The target is nicotinamidase, with this sequence: MFLPEKTLIAAFDVDAQKSFTPLCPDELPVPGGHEIVAELNAQAGLAACRLGSKDAHSPMAIWRATAQTPMLTPLDAAQADLHWNMHCVPGTPGFELLDGLPAPVDYDFFVWKGVEPDMHPYGACYHDLQERRSTGVIEFLRARGITTVIVGGLALDYCVKTTALQLRRAGLDVVINLAACRAIAPQSAASAMVELAQAGVRNVADASCLAPARA

We start from this minibinder: MTENELEAVFMLVVWMLRRKHGEGITLEDLGLDRDELEERYKEILKEDPDMTVEELVDEFDEIAKEN

Co-folded model of the target and the binder:
Amino acid sequence: MFLPEKTLIAAFDVDAQKSFTPLCPDELPVPGGHEIVAELNAQAGLAACRLGSKDAHSPMAIWRATAQTPMLTPLDAAQADLHWNMHCVPGTPGFELLDGLPAPVDYDFFVWKGVEPDMHPYGACYHDLQERRSTGVIEFLRARGITTVIVGGLALDYCVKTTALQLRRAGLDVVINLAACRAIAPQSAASAMVELAQAGVRNVADASCLAPARA
Amino acid sequence: MTENELEAVFMLVVWMLRRKHGEGITLEDLGLDRDELEERYKEILKEDPDMTVEELVDEFDEIAKEN
């Protein structure tokens, strides 16, 4: 797959946090989630700028899973759809980016999402599930003249999928780097790949499949 | 499924297969040709359209063992 000029490309590290890996077995561990760092760094080398996101949740979140309302139980709320194990609480080890990634200050643009206790957004372009309050990601990309975003992170079937769909709806070309992603479950990963294809999001096996623009 | 949707799911199944065998493993390392594998994938789905991605990974792994 040939890329446009590097100045038109951004790389996006979605929620590459310890909470989504076997390092945090009691939170929301994604199988193999800790293995994505090298590919996230590789895809960033193809881009003119690098964006990142973090889930950042209150311990008082209304969507917190309990024995009575276990993980993935539906929730009837305006800004949260499912119960999840508590994860990515600021000040906990799970909130931290994976070792080997840049510090958040060294990204060109970095956002938190999901801070309000009544909200559980998936995508990084909005603070809320109903997509009413922008994080500024789309605005930043447009101001930089970005036309193509290479996306990786955790999880393929939720936050990565939703971020890619948000970027695609904003008129950006989007490429998922599968080697830079891990999925929560095979069935939701399969459903996500179908939804992404329907929206015109492309994917590659790894960053080596992406060729720089020809002179 | 459209051709693009079939391709997207094929890429996922290949990715899951490669990860099962280890970091950096290619289809060529498993003795598999991508075009032949994709033809077989479409034949399998034509015969059993309800096959899951996990079942497809197992089918591909059996094909790899034949090589």
């Amino acid at each position: 797959m040939f890329l446009p000029e590097k100045t038109l490309i951004a790389a996006f590290d979605v929620d590459a946090q310890k909470s989504f890996t076997p390092l945090c077995p009691d939170e929301l561990p994604v199988p193999g989630g800790h293995e994505i760092v090298a590919e996230l760094n590789a895809q960033a080398g193809l881009a003119a700028c690098r964006l990142g996101s973090k889930d950042a949740h209150s311990p008082m979140a209304i969507w917190r899973a309990t024995a009575q309302t276990p993980m993935l139980t539906p929730l009837d709320a305006a800004q949260a759809d499912l119960h999840w194990n508590m994860h990515c609480v600021p000040g906990t080890p799970g909130f931290e980016l994976l070792d080997g990634l840049p510090a958040p200050v060294d990204y060109d643009f970095f956002v938190w999402k999901g801070v309000e206790p009544d909200m559980h957004p998936y995508g990084a372009c909005y603070h809320d599930l109903q997509e009413r309050r922008s994080t500024g990601v789309i605005e930043f990309l447009r101001a930089r003249g970005i036309t193509t975003v290479i996306v990786g992170g955790l999880a393929l079937d939720y936050c990565v999928k939703t971020t890619a769909l948000q970027l695609r709806r904003a008129g950006l070309d989007v490429v998922i780097n599968l080697a830079a992603c891990r999925a929560i479950a095979p069935q939701s990963a399969a459903s996500a790949m179908v939804e992404l294809a329907q929206a015109g999001v492309r994917n590659v096996a790894d960053a080596s499949c992406l060729a720089p623009a020809r002179a | 499924m459209t051709e693009n949707e079939l391709e997207a799911v094929f890429m996922l199944v290949v990715w899951m297969l490669r990860r099962k065998h280890g970091e950096g493993i290619t289809l060529e390392d498993l003795g598999l040709d991508r075009d032949e594998l994709e033809e077989r994938y479409k034949e399998i789905l034509k015969e059993d359209p309800d096959m899951t991605v996990e079942e497809l990974v197992d089918e591909f792994d059996e094909i790899a063992k034949e090589n």

Every structure and binding outcome here is a computed prediction, with no experimental measurement behind it.

Our first step is V9→L + R19→F + E54→F, and by the model's reckoning this variant is a far weaker binder than the starting design. Beforehand, V9 on the binder's first helix grazes target A190 and V194, while E54 on its third helix rests against target P186. Binder R19, also on the first helix, forms a salt bridge with target E35 but lies against the like-charged target R182. The variant cannot be placed on the target with confidence, so we have no new contacts to read and cannot divide the blame. The starting design remains our incumbent, the best so far.

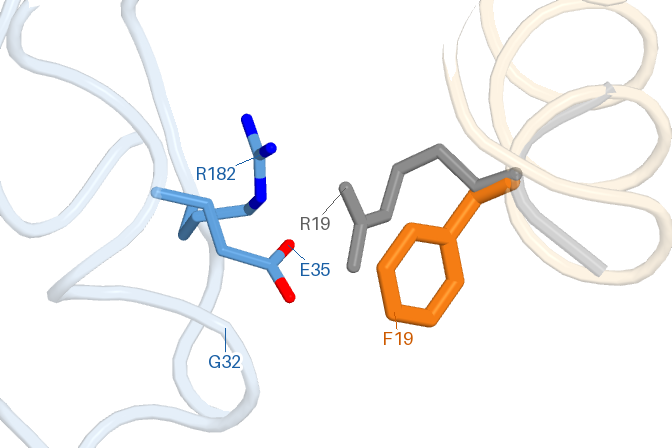
R19→F is overlaid on the earlier pose, with the old side chain gray, the new one orange, and target G32, E35 and R182 blue. In every panel, a dashed line is a polar contact in that particular model; some don't hold up in repeat predictions, and the text doesn't count them.

R19→E, when placed in the incumbent, shifts predicted binding favorably, and by a large margin. Reversing the charge swaps the roles of the two target neighbors: binder E19 now forms a salt bridge with R182, in a loop, and has its like charge near E35, in a helix. Either residue meets both attraction and repulsion, so the likely lesson is that complementing R182 matters more than complementing E35. We carry R19→E forward.

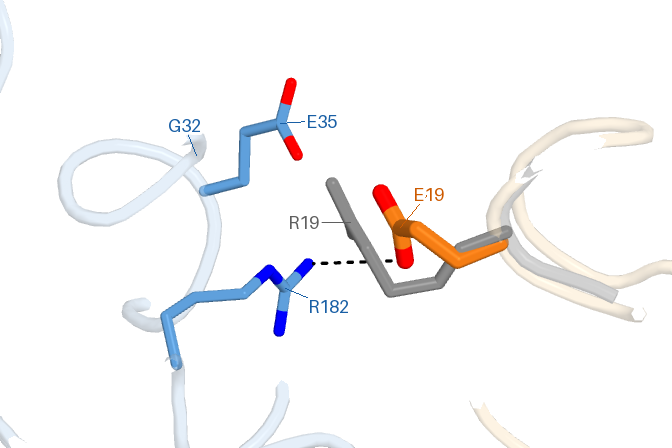
R19→E is shown beside target G32, E35 and R182.

With E5→T + W15→I + E54→W, predicted binding suffers badly. In the incumbent, E5 on the first helix lies against target V194 and Q198 and hydrogen-bonds to Q198, while binder W15 covers target L178 and R182. Threonine shortens the reach of the former, isoleucine removes the aromatic face of the latter, and tryptophan at 54 adds bulk beside target P186. Any of these could hurt, and no reliable complex emerges to tell us which. We keep the incumbent.

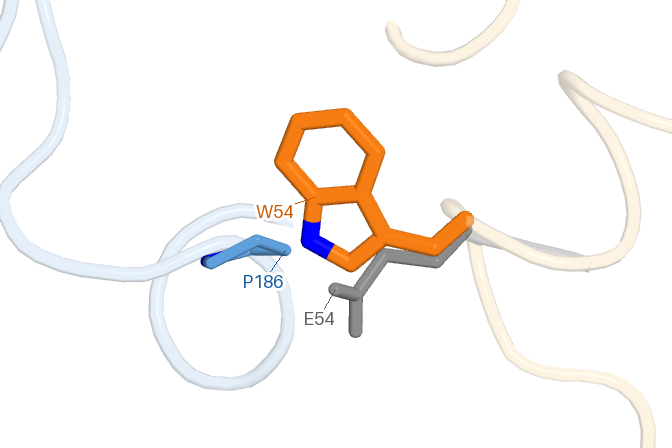
E54→W is superimposed on the earlier pose next to target P186.

The next step is E5→R + E19→T + E54→D, and the predicted direction for binding is steeply downward. Arginine replaces the binder's hydrogen-bond partner for target Q198, threonine cannot keep the salt bridge to target R182, and aspartate shortens the side chain lying on target P186. Losing the charge at 19 is a plausible cost, but the mutations come together and the variant's placement is uncertain. None is retained.

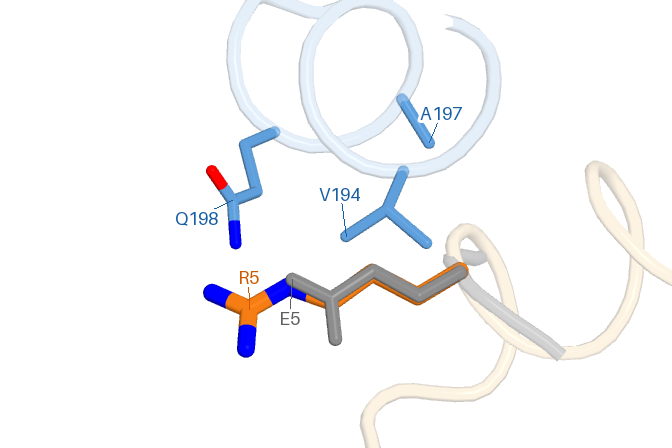
E5→R is laid onto the earlier pose near target V194, A197 and Q198.

The model judges A8→R + V9→I + L12→I a much weaker binder than the incumbent. All three positions sit where the binder's first helix meets a target helix, with A8 against target M193, V9 skimming A190 and V194, and L12 nestled among A189, A190 and M193. A long, charged arginine may fit poorly on this nonpolar surface, and isoleucine branches closer to the backbone than leucine does. Without a dependable structure, those remain guesses. The incumbent stands.

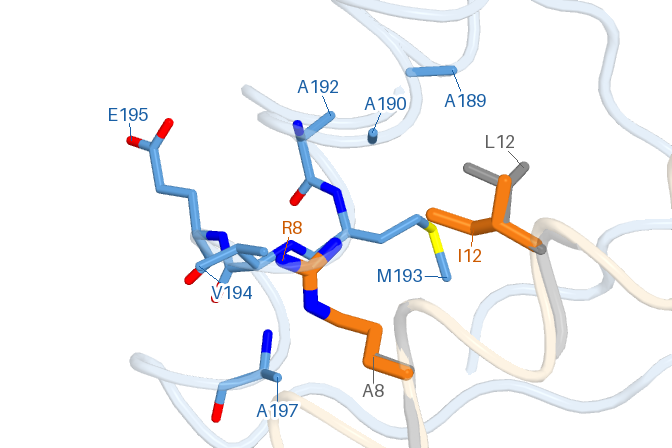
A8→R + L12→I is overlaid on the earlier pose, with target residues including A189, A190, M193 and V194.

Putting M11→L into the incumbent shifts modelled binding sharply for the worse. Binder M11, on the first helix, lies along target N203 and V204, in a strand, and A205 just beyond. Leucine keeps N203 and V204, loses A205 and picks up L178. Both side chains are hydrophobic and similar in size, so I infer that shape matters: the longer, unbranched methionine may follow this surface more closely. M11 stays.

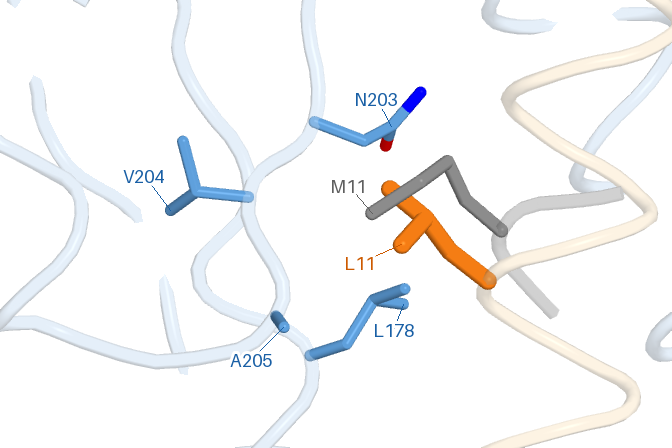
M11→L appears with target L178, N203, V204 and A205.

As for E5→D + V9→P + E54→F, computed binding suffers heavily. Aspartate keeps the charge of binder E5 but may fall short of target Q198. Proline at 9 removes a backbone hydrogen-bond donor within the main binding helix and could distort it, while phenylalanine puts a ring where glutamate meets target P186. The model settles on no convincing arrangement, so these explanations cannot be separated, and the incumbent is unchanged.

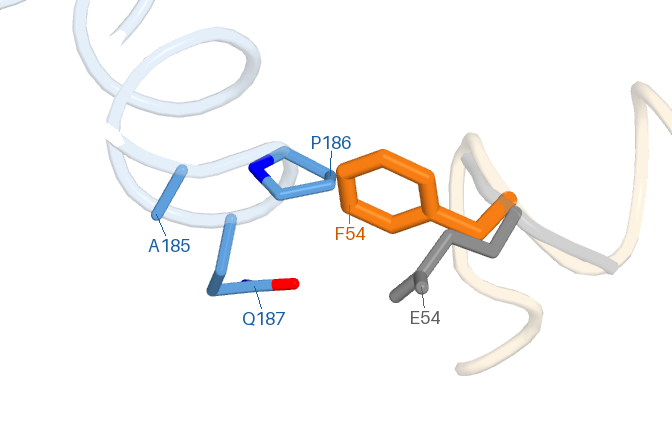
E54→F is set onto the earlier pose beside target A185, P186 and Q187.

For L12→R, the short version is that predicted binding goes a long way down. Binder L12 occupies the nonpolar patch formed by target A189, A190 and M193. Arginine would bring a charge into that patch, probably giving up water with little in return. We get no trustworthy complex to confirm this, but here the loss does belong to a single mutation. We keep the leucine.

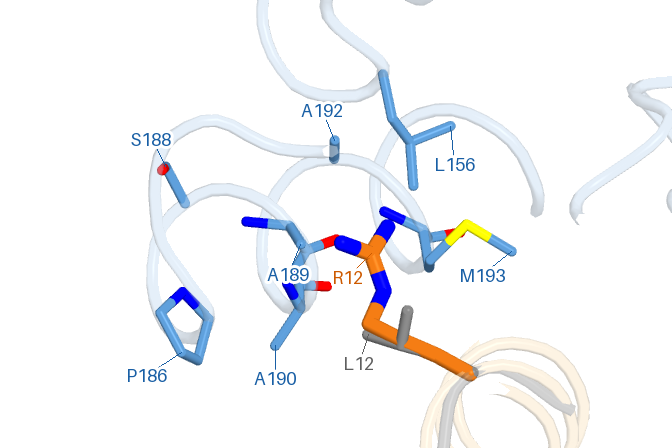
L12→R is overlaid on the earlier pose among target residues including L156, A189, A190 and M193.

By the model's estimate, the V9→M variant is a weaker binder than the incumbent. Binder V9 only brushes target A190 and V194, whereas methionine makes firmer contact with A190. Elsewhere, however, V53 on the binder's third helix loses its contact with target P186. The larger side chain may nudge the binder enough that a local gain costs packing on another helix. Valine stays.

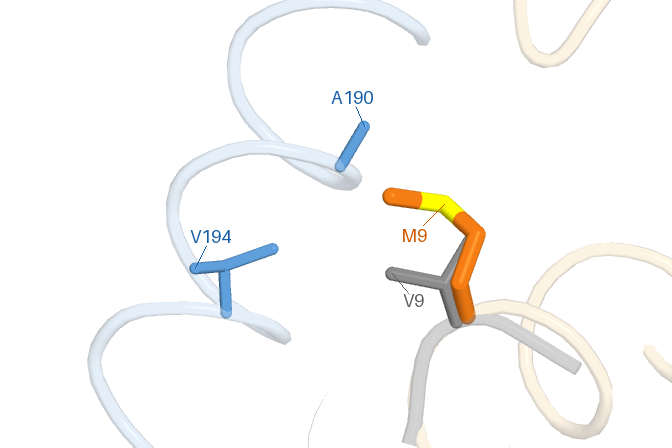
V9→M is shown with target A190 and V194.

R18→Q, introduced into the incumbent, moves predicted binding in a strongly unfavorable direction. Binder R18, on the first helix, forms a salt bridge with target D206. Neutral glutamine can make hydrogen bonds but cannot supply that charge pairing, and the variant has no well-defined position on the target. The simplest reading is that this incumbent relies on the positive charge, and R18 is retained.

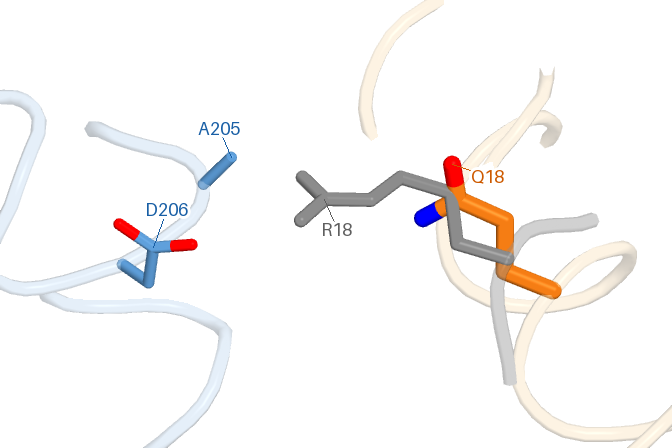
R18→Q is shown near target A205 and D206.

On the matter of E5→Y, expected binding suffers greatly. Binder E5 lies against target V194 and Q198 and hydrogen-bonds to the latter. Tyrosine can hydrogen-bond too, but its rigid ring would put the polar group somewhere else, and it lacks the negative charge. Either difference could matter, and the modelled complex is too uncertain to distinguish them. We stay with glutamate.

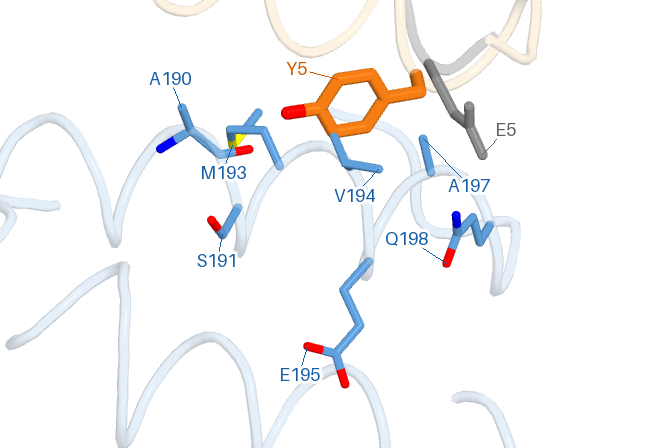
E5→Y is superimposed on the earlier pose, with target residues including V194, A197 and Q198.

Now take N4→D, where the predicted direction for binding is upward. Position 4 sits near the beginning of the binder's first helix, and both asparagine and aspartate only graze target A197, so the contacts do not explain the gain. A negative charge near a helix's amino terminus often stabilizes that helix, which is one possibility here. N4→D joins R19→E in the incumbent.

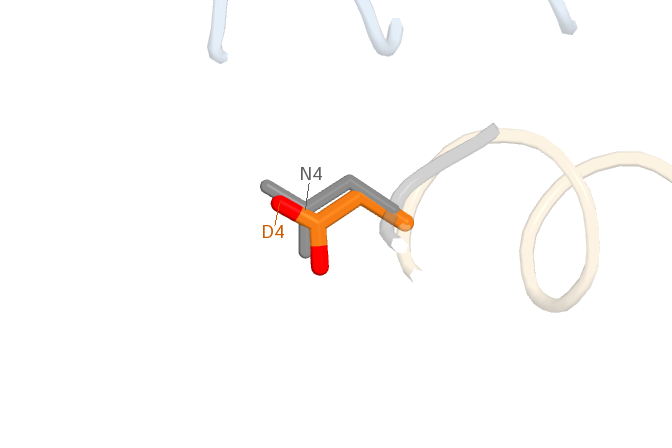
N4→D is shown with no target residue close enough to be drawn.

The model rates M11→Q + W15→F + H21→Y a far weaker binder than this new incumbent. Glutamine puts a polar amide where binder M11 meets target V204 and A205, and phenylalanine shrinks the ring lying against target L178 and R182. Binder H21, late in the first helix, has no consistent target contact to lose. The earlier leucine result makes position 11 a suspect, but without a credible placement we cannot single it out. All three are left behind.

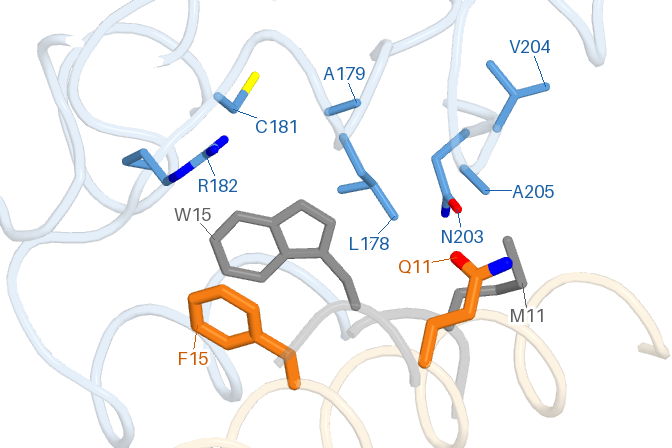
M11→Q + W15→F appears with target residues including L178, R182, V204 and A205.

W15→F + E23→L + R34→E, when placed in the incumbent, shifts predicted binding favorably. Binder F15 keeps contact with target R182 and exchanges L178 for A179. Position 23, in a binder loop, goes from no steady contact to a light touch on target E35 and R182, while position 34, on the second helix, has no lasting contact before or after. No single mutation can take the credit, though phenylalanine is evidently acceptable at 15 in this company. Notice also that binder R18 loses its salt bridge to target D206, so that pairing is not essential in every background. We carry all three mutations forward.

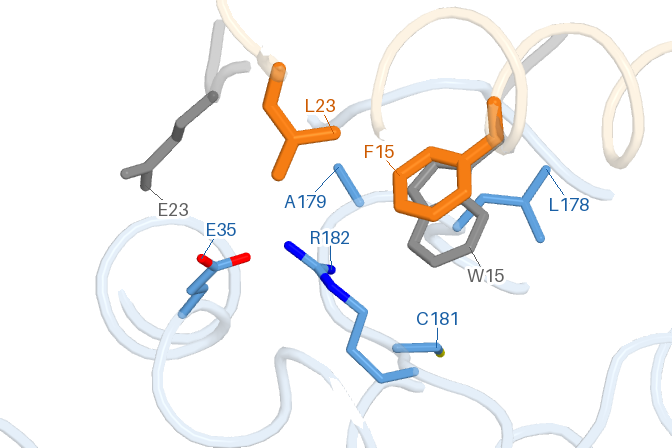
W15→F + E23→L is shown with target E35, L178, A179, C181 and R182.

With A8→E + V9→T + E19→W, modelled binding suffers severely. Glutamate at binder position 8 brings charge and bulk toward target M193, and threonine adds a hydroxyl where V9 skims target A190, M193 and V194. Tryptophan at 19 gives up the salt bridge to target R182. Each is a plausible liability, but the model offers no reliable bound structure in which to weigh them. The incumbent holds.

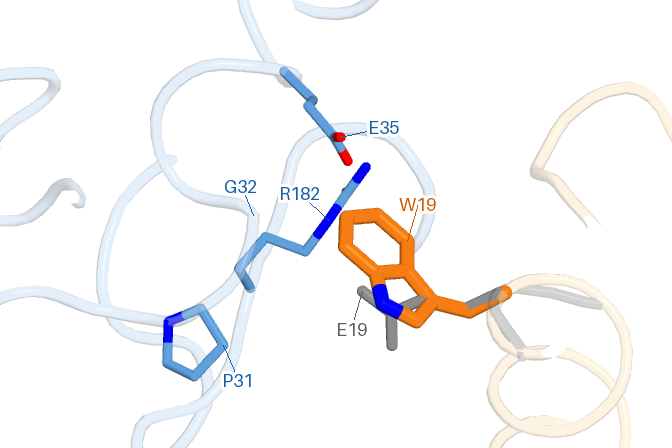
E19→W is laid onto the earlier pose beside target P31, G32, E35 and R182.

For E5→L, predicted binding heads sharply downward. Leucine might suit target V194, but it cannot reproduce the hydrogen bond from binder E5 to target Q198, and the variant cannot be positioned with confidence. Taken with the tyrosine result, this suggests that glutamate's charged, hydrogen-bonding tip matters beyond simply filling the space. E5 stays.

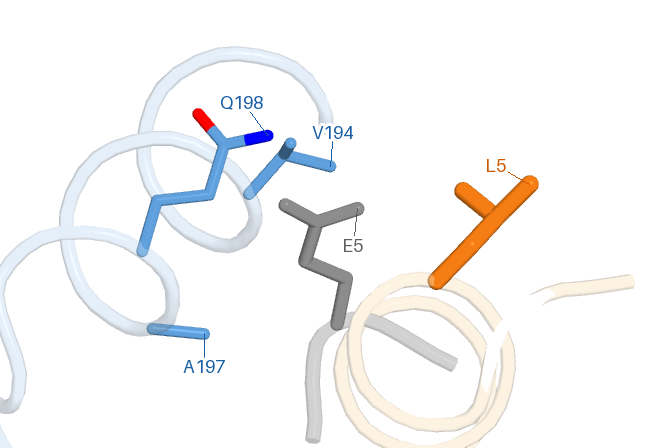
E5→L is shown with target V194, A197 and Q198.

The best design overall therefore carries N4→D + W15→F + R19→E + E23→L + R34→E. It is predicted to bind far better than the starting design, with a confidently modelled interface.

Here is its sequence: MTEDELEAVFMLVVFMLREKHGLGITLEDLGLDEDELEERYKEILKEDPDMTVEELVDEFDEIAKEN

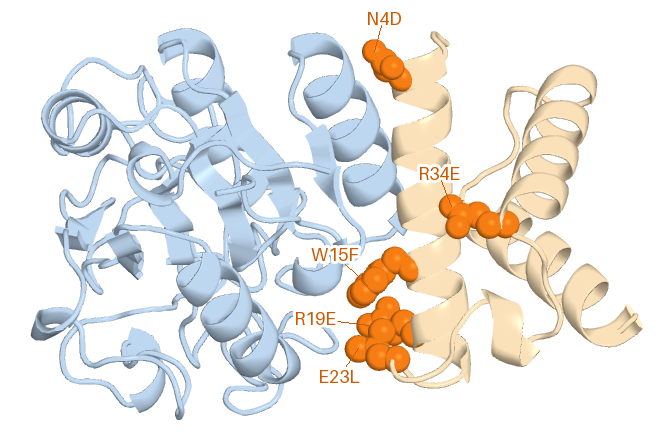
The whole final complex shows the target in pale blue, the binder in pale orange, and side chains that differ from the start as orange spheres.

So what does this target want from a binder? The predictions favor a helix with a closely fitted nonpolar face: a small A8 against target M193, L12 among target A189, A190 and M193, and a flexible M11 along target L178 and N203 to A205. An aromatic ring at 15 lies against target R182, with phenylalanine serving in the best design. Glutamates flank that face, E5 hydrogen-bonding to target Q198 and E19 pairing with target R182 despite the nearby E35.

Binder M16, V53 and E54 gather around target P186, with V53 also reaching A190 and E54 hydrogen-bonding to Q187, although no step tests these positions alone. The predictions also prefer aspartate to asparagine at 4 and arginine to glutamine at 18, for reasons the final contacts leave open.

They argue against arginine at 12 or 19, leucine at 11, a bulkier methionine at 9, and leucine or tyrosine at 5. What they favor is keeping the nonpolar center uncharged and its shapes intact, with an acidic side chain at each end to meet target Q198 and R182.